Student: The binder covers a surface made mostly of loops, with a little strand and helix, on an ASCH domain-containing protein from Morganellaceae.

The target sequence is: MSIYINALSILYPAVTNIIEKKKNVEIRSWYPQQIPLYNLLLVENNVYLKNDEDIDMDATAVAIVDVFSINCWTLQDFRNQSDEITLNREWKDNYYMWDIRNVRILNKSFKCYAKKGIYQLEIDKPEMLQYHV

The starting binder, a nanobody, is: DVQLVESGGGLVQPGGSLRLSCAASGDISSFDQMGWYRQAPGKQRELVATIFSGGSTYYADSVKGRFTISRDNAKNTVYLQMNSLRPEDTAVYYCNALKFTSFDDADDYWGQGTLVTVSS

In silico complex, binder last:
Amino acid sequence: MSIYINALSILYPAVTNIIEKKKNVEIRSWYPQQIPLYNLLLVENNVYLKNDEDIDMDATAVAIVDVFSINCWTLQDFRNQSDEITLNREWKDNYYMWDIRNVRILNKSFKCYAKKGIYQLEIDKPEMLQYHV
Amino acid sequence: DVQLVESGGGLVQPGGSLRLSCAASGDISSFDQMGWYRQAPGKQRELVATIFSGGSTYYADSVKGRFTISRDNAKNTVYLQMNSLRPEDTAVYYCNALKFTSFDDADDYWGQGTLVTVSS
């Protein structure tokens, strides 16, 4: 019996930094309309997805998180943030910080596809989403 | 302002080897990632291999164990060593470099491509 989960693809190494507690925000030029967003599956991919129709068929689901709040990404925020958060990106106006909370690392990561934005991923078996606290 | 020039393509028999080179006009250490893509006639361009600024690498499943990506920062060159070539490896191979300007913004650079033909 399959289930659906909201997923967000994030380019390596951002998910790694999140699960290692070195990065507590995701920074995007857009944000989900409804906050808090619970049970967001983080999918780590290796290919920059430039166009809306781009798909990476060889990405990895790693963790489930909640997005608690959204704040504007200010120049002051950027100057105070570590390299593990900024990932050598330049500051730019009209970007937003997504507050990442409740990081739940999957017992077993699994291969899946990655798409731009928040997308629904069909999971063949609910036990694939099991994690330990 | 950055130019990428591929070389090393050609005709090779199945089981043979080729080494592709991608020479950059600028400092390749400033890119967040560089890689090789390929496009066969009638197919979409696909990722073959990526090398990240920290040195880690990624390979498509279809080339794992046969292809090796590497770079030489002193020569501003990225290489793709292709061994055990198969007819399905026939494609135009493109070098790509990517520099993030922000999280949803990146400058990407592409070479003009080099043809690899593996004749059966």

Tutor: Every structure and binding outcome here comes from computation, with no experiment behind it. Numbering runs sequentially along each chain, without an antibody scheme. Each design makes replacements in the running best, initially this nanobody, and is compared with it.

Student: Binder Phe100, in CDR3, rests against target Leu11, Tyr48 and Arg89. Binder Asp104 contacts target Arg28, Tyr48 and Tyr95 and hydrogen-bonds to Ser29. Does Phe100→His/Asp104→Ala leave binding intact?

Tutor: No, it greatly impairs predicted binding. No reliable complex emerges, so the new contacts are unknown. Histidine is less hydrophobic and alanine has no side-chain hydrogen bonds, so either could be responsible.

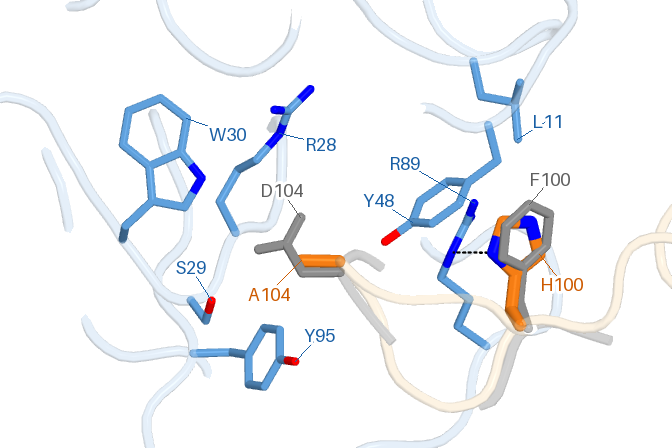
Phe100→His/Asp104→Ala, with old side chains gray, new ones orange, and target residues, including Ser29 and Tyr48, blue. In every panel, a dashed line is a polar contact in that particular model; the discussion ignores those that don't recur across predictions.

Student: Binder Phe52, in CDR2, grazes target Asn46, while binder Phe103, in CDR3, sits among target Ile27, Trp73, Thr86, Leu87 and Arg89. Good or bad for binding: Phe52→Gly/Phe103→Tyr?

Tutor: Bad, by prediction, and the binder cannot be placed with confidence. Tyrosine's hydroxyl may suit that largely hydrophobic pocket poorly, although removing the CDR2 ring could also matter.

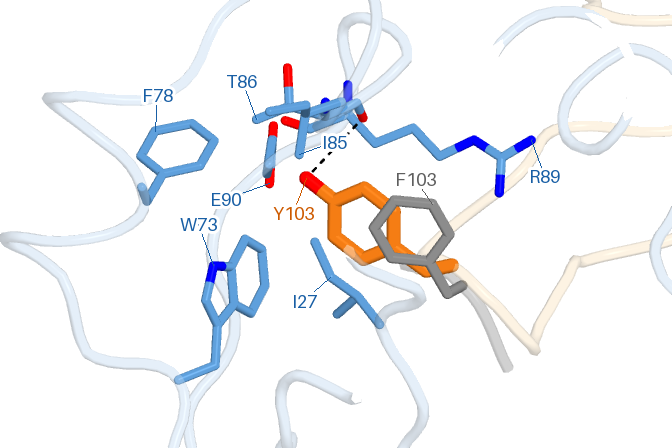
Phe103→Tyr beside target Ile27, Trp73 and Thr86.

Student: Binder Thr101 shares a backbone hydrogen bond with target Glu90, and binder Phe103 occupies that pocket. True or false: Thr101→Tyr/Phe103→Met would cost some binding.

Tutor: False; it gains predicted binding and becomes the running best. Tyr101 only brushes target Glu90. Met103 keeps most pocket contacts, trades target Leu87 for Tyr95, and bonds through its backbone to Arg89. Binder Phe52 and Tyr58 now reach target Pro13 and Tyr12, respectively, though some contacts elsewhere lapse. Flexible methionine may let the loop settle differently, but neither replacement can be credited alone.

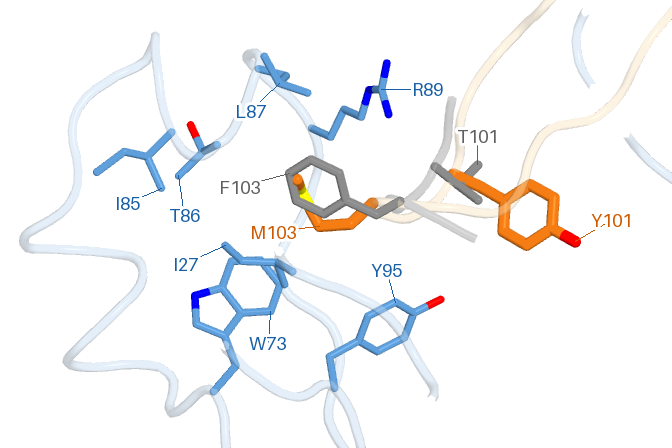
Thr101→Tyr/Phe103→Met with target Ile27, Trp73, Arg89 and Tyr95.

Student: Further along CDR3, Ala106 nestles against target Tyr48 with a backbone hydrogen bond, and Asp108 forms a salt bridge to target Lys50. What is your verdict on Ala106→Val/Asp108→Gly: a help, a hindrance, or neither?

Tutor: A large predicted hindrance. Val106 still touches target Tyr48 but loses the hydrogen bond, and Gly108 has no lasting contact. Those polar losses, perhaps with a looser loop, seem to outweigh contacts gained nearby.

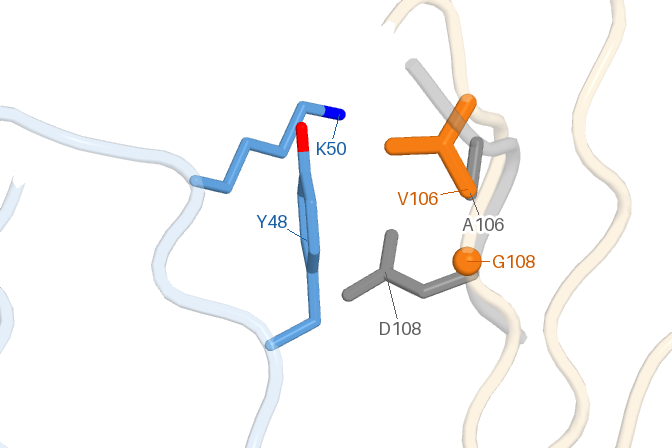
Ala106→Val/Asp108→Gly beside target Tyr48 and Lys50.

Student: Binder Tyr58, in CDR2, lies against target Tyr12 and hydrogen-bonds to Asn46. Binder Leu98, in CDR3, touches target Tyr48. How would binding shift with Tyr58→Asn/Leu98→Gln?

Tutor: It is predicted to weaken. Asn58 keeps the hydrogen bond but loses the packing, Gln98 still meets target Tyr48, and binder Asp108 loses its salt bridge. These polar side chains probably cover the target's aromatic rings less well.

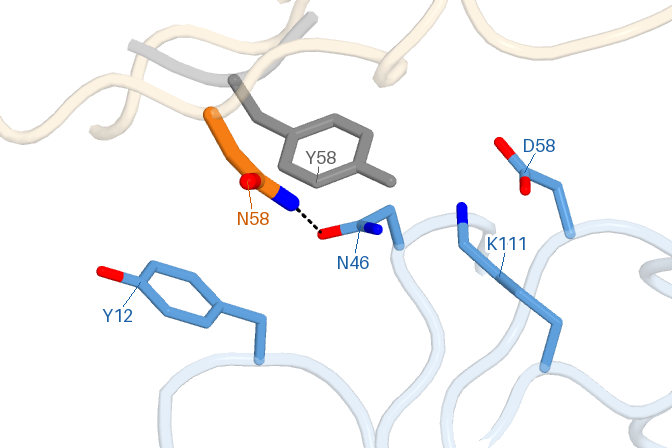
Tyr58→Asn near target Tyr12 and Asn46.

Student: Binder Phe100 still meets target Leu11, Tyr48 and Arg89, and binder Met103 fills the pocket by target Ile27 and Trp73. Does Phe100→Lys/Met103→Tyr leave binding intact?

Tutor: No, predicted binding falls sharply, and there is no trustworthy arrangement to inspect. Lysine would bring positive charge near target Arg89, and tyrosine again brings a hydroxyl to the pocket. Both are plausible liabilities.

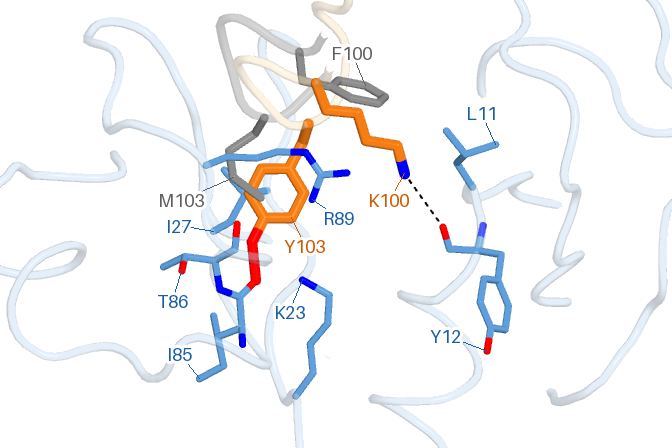
Phe100→Lys/Met103→Tyr with target Leu11, Ile27 and Arg89.

Student: Binder Ser102 hydrogen-bonds to target Tyr95, while binder Asp105 now only skims target Tyr48 and Tyr95. Good or bad: Ser102→Gly/Asp105→Glu?

Tutor: Good, as modelled, and both carry into the running best. Gly102 makes only glancing contact, but Glu105 forms a salt bridge with target Lys92 and both touches and hydrogen-bonds to Tyr95. Binder Tyr101 also gains a backbone bond to target Tyr95. Glutamate's longer reach and glycine's flexibility may work together.

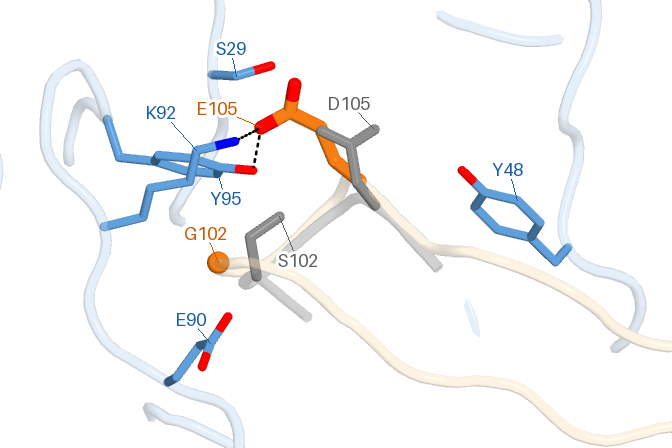
Ser102→Gly/Asp105→Glu beside target Lys92 and Tyr95.

Student: Binder Tyr101 has that backbone bond, and binder Asp104 lies against target Arg28 while hydrogen-bonding to Ser29 and Tyr95. True or false: Tyr101→His/Asp104→Leu would cost binding.

Tutor: True, much of the predicted binding is lost. His101 bonds through its backbone to target Lys92 instead. Leu104 still touches target Arg28 and makes a backbone bond to Tyr48, but aspartate's hydrogen bonds vanish. That lost network is the likelier cause, though the replacements are not separated.

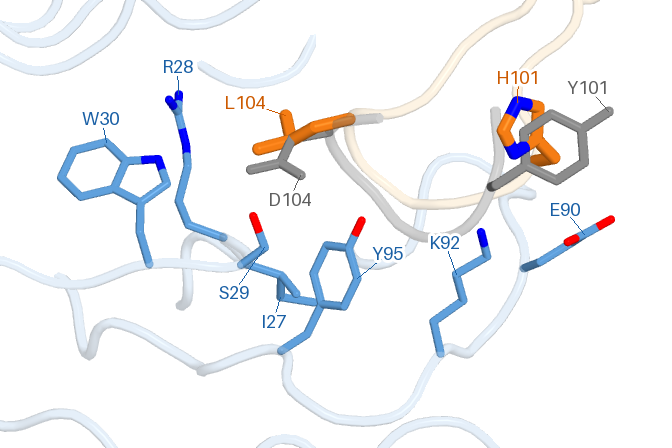
Tyr101→His/Asp104→Leu with target Arg28, Ser29, Lys92 and Tyr95.

Student: Binder Tyr58 contacts target Tyr12 and Asn46, and binder Met103 sits in the pocket. Would you call Tyr58→His/Met103→Phe a help, a hindrance, or neither?

Tutor: Neither, really: predicted binding is about the same, so the running best stays. His58 touches and hydrogen-bonds to target Tyr12, and Phe103 meets the same pocket residues as methionine. The pocket seems to accept both, although opposing effects of the replacements could be cancelling.

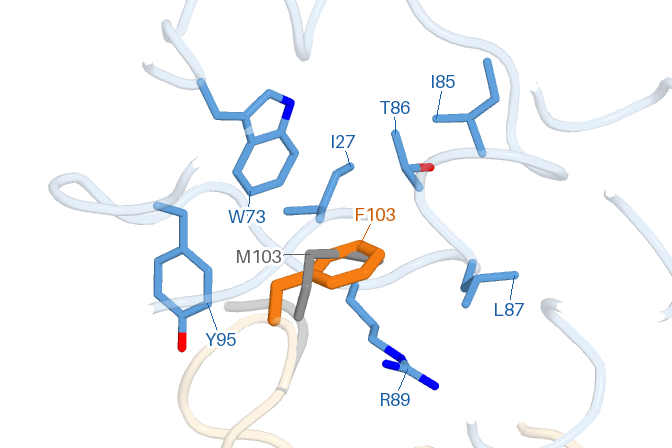
Met103→Phe among target Ile27, Trp73, Leu87 and Tyr95.

Student: With binder Met103 still in that pocket and binder Ala106 bonded to target Tyr48, how would binding shift on taking Met103→Ile/Ala106→Phe?

Tutor: It is expected to weaken greatly. Ile103 keeps most pocket contacts but misses target Leu87. Phe106 touches target Tyr48 and Lys50 but loses the backbone bond, as valine did. Bulk there may displace the loop, and branched isoleucine may fit the pocket less well.

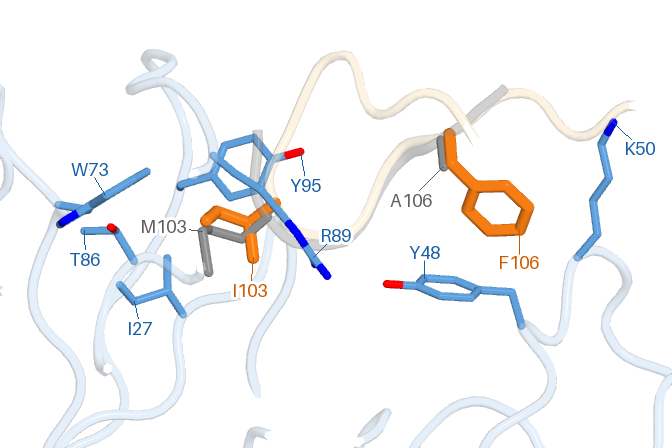
Met103→Ile/Ala106→Phe with target Ile27, Tyr48, Lys50 and Trp73.

Student: In the binder's CDR2, Gly54 has no lasting contact, while Tyr58 meets target Tyr12 and Asn46. Does Gly54→Ser/Tyr58→His leave binding intact?

Tutor: Yes, and it improves predicted binding, giving a new running best. Ser54 just grazes target Asn88, and His58 keeps target Tyr12 but lets go of Asn46. Binder framework Glu46 also comes near the like-charged target Asp58. These contacts do not explain the gain.

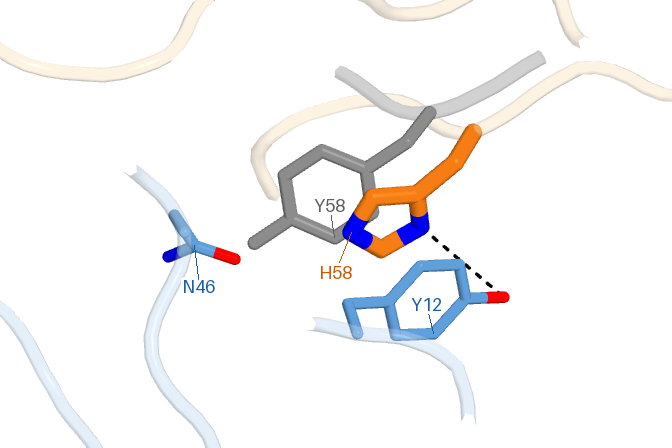
Tyr58→His beside target Tyr12 and Asn46.

Student: Binder His58 now leans on target Tyr12, and binder Glu105 engages target Lys92 and Tyr95. Good or bad: His58→Thr/Glu105→Leu?

Tutor: Very bad, by prediction. Thr58 still meets target Tyr12, but Leu105 hardly reaches the target, and binder Phe100 slips off target Tyr48. Giving up glutamate's salt bridge and hydrogen bond with no firm contact in return may account for much of it.

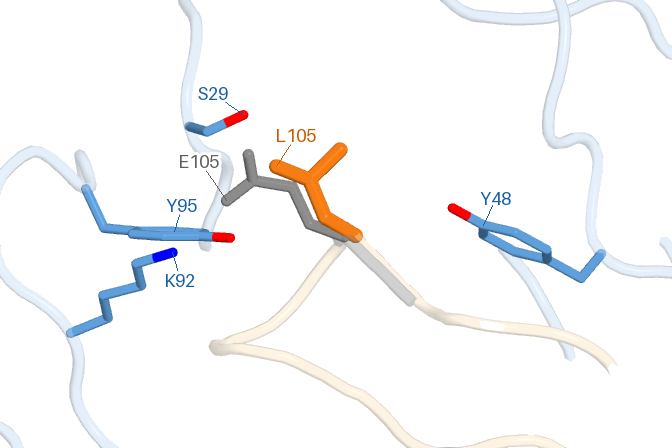
Glu105→Leu near target Tyr48, Lys92 and Tyr95.

Student: Binder His58 has that Tyr12 contact on the target, and binder Tyr101 its backbone bond to target Tyr95. True or false: His58→Gln/Tyr101→Ser would cost binding.

Tutor: True, modelled binding drops. Gln58 keeps target Tyr12 and adds a hydrogen bond to Asn46, but Ser101 loses the backbone bond, and binder Phe52 leaves target Pro13. The tyrosine may help shape CDR3, though its share is uncertain.

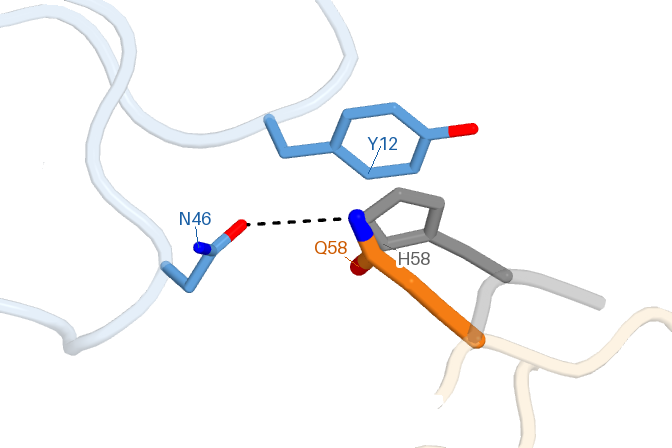
His58→Gln with target Tyr12 and Asn46.

Student: Binder Ser53, in CDR2, brushes target Asn88, and binder Glu105 still holds target Lys92 and Tyr95. Could you give me your verdict on Ser53→Val/Glu105→Tyr: a help, a hindrance, or neither?

Tutor: Neither, as predicted, and it is not carried forward. Val53 settles against target Asn88, Tyr105 swaps glutamate's partners for target Lys50, and binder His58 gains a hydrogen bond to target Asn46. New contacts can apparently offset the lost salt bridge.

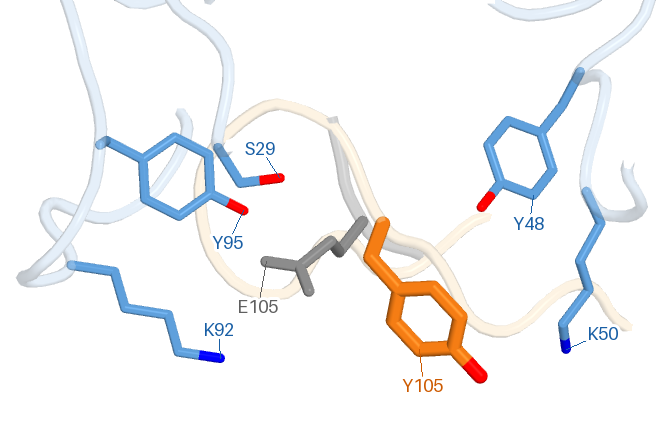
Glu105→Tyr near target Lys50, Lys92 and Tyr95.

Student: Binder His58 rests on target Tyr12, and binder Gly102 lightly touches target Arg89, Glu90, Lys92 and Tyr95. How would binding shift with His58→Tyr/Gly102→Lys?

Tutor: It is predicted to weaken sharply. Tyr58 meets target Asn46 instead, and Lys102 presses on target Lys92 and Tyr95, while binder Tyr101, Met103 and Asp104 all lose contacts. Since earlier running bests carry Tyr58, the likelier culprit is a bulky positive side chain beside the target's lysine.

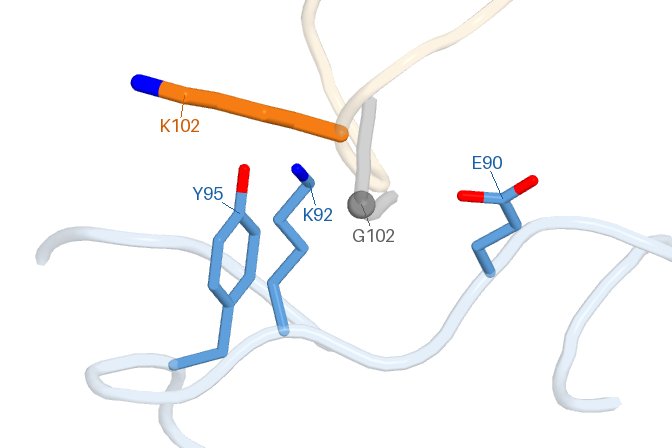
Gly102→Lys beside target Glu90, Lys92 and Tyr95.

Student: Binder Phe100 lies against target Tyr48 and Arg89, and binder Asp104 bonds to target Ser29 and Tyr95. Does Phe100→Val/Asp104→Ser leave binding intact?

Tutor: No, it severely impairs predicted binding, leaving no dependable structure. The shorter side chains may fail to reach their partners, but their effects cannot be separated.

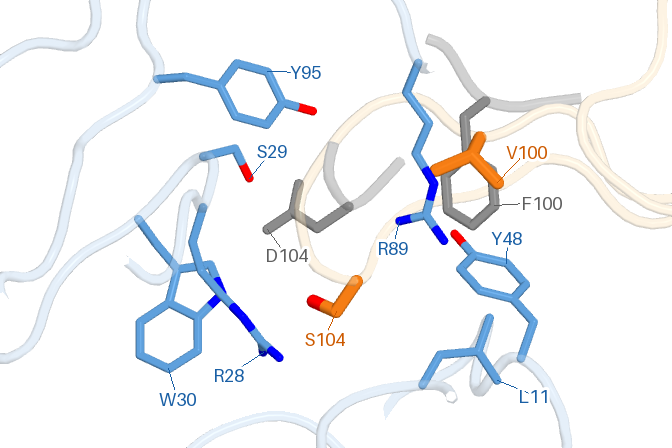
Phe100→Val/Asp104→Ser, overlaid on the earlier design's pose, with target Ser29, Tyr48, Arg89 and Tyr95.

Student: Which design is best overall?

Tutor: The one carrying Gly54→Ser/Tyr58→His/Thr101→Tyr/Ser102→Gly/Phe103→Met/Asp105→Glu. Its interface is modelled with confidence, and it is predicted to bind far better than the start.

Its sequence is: DVQLVESGGGLVQPGGSLRLSCAASGDISSFDQMGWYRQAPGKQRELVATIFSSGSTHYADSVKGRFTISRDNAKNTVYLQMNSLRPEDTAVYYCNALKFYGMDEADDYWGQGTLVTVSS

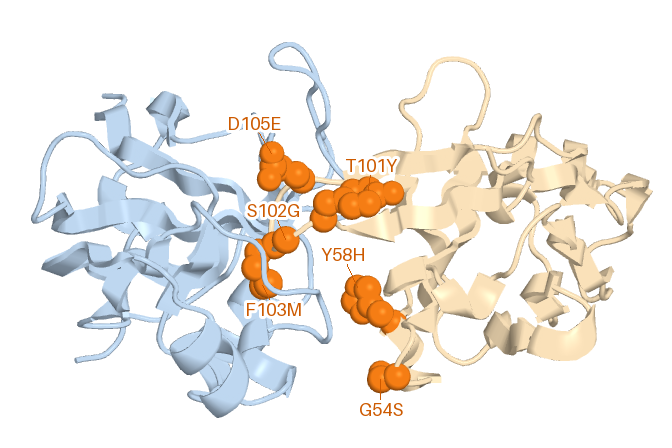
The whole final complex, with the target pale blue, the binder pale orange, and side chains that differ from the start as orange spheres.

Student: So what does this target want from a binder?

Tutor: The predictions favor an interface carried by CDR3, though paired replacements leave individual contributions uncertain. At binder position 103, they favor methionine or phenylalanine for the pocket around target Ile27 and Trp73. Beside it, they favor aromatic Phe100 against target Tyr48 and Arg89, and Asp104 hydrogen-bonding to target Ser29 and Tyr95.

Small residues suit binder positions 102 and 106, and tyrosine suits 101. Acidic side chains at 105 and 108 pair with target Lys92 and Lys50, although Tyr105 is tolerated alongside Val53. In CDR2, Phe52 and His58 cover target Tyr12, while framework Tyr37 and Trp110 rest on target Val47.

The predictions disfavor designs that put tyrosine in the pocket, add bulk at binder 102 or 106, strip out Phe100 or Asp104, or surrender the salt bridges without adequate new contacts.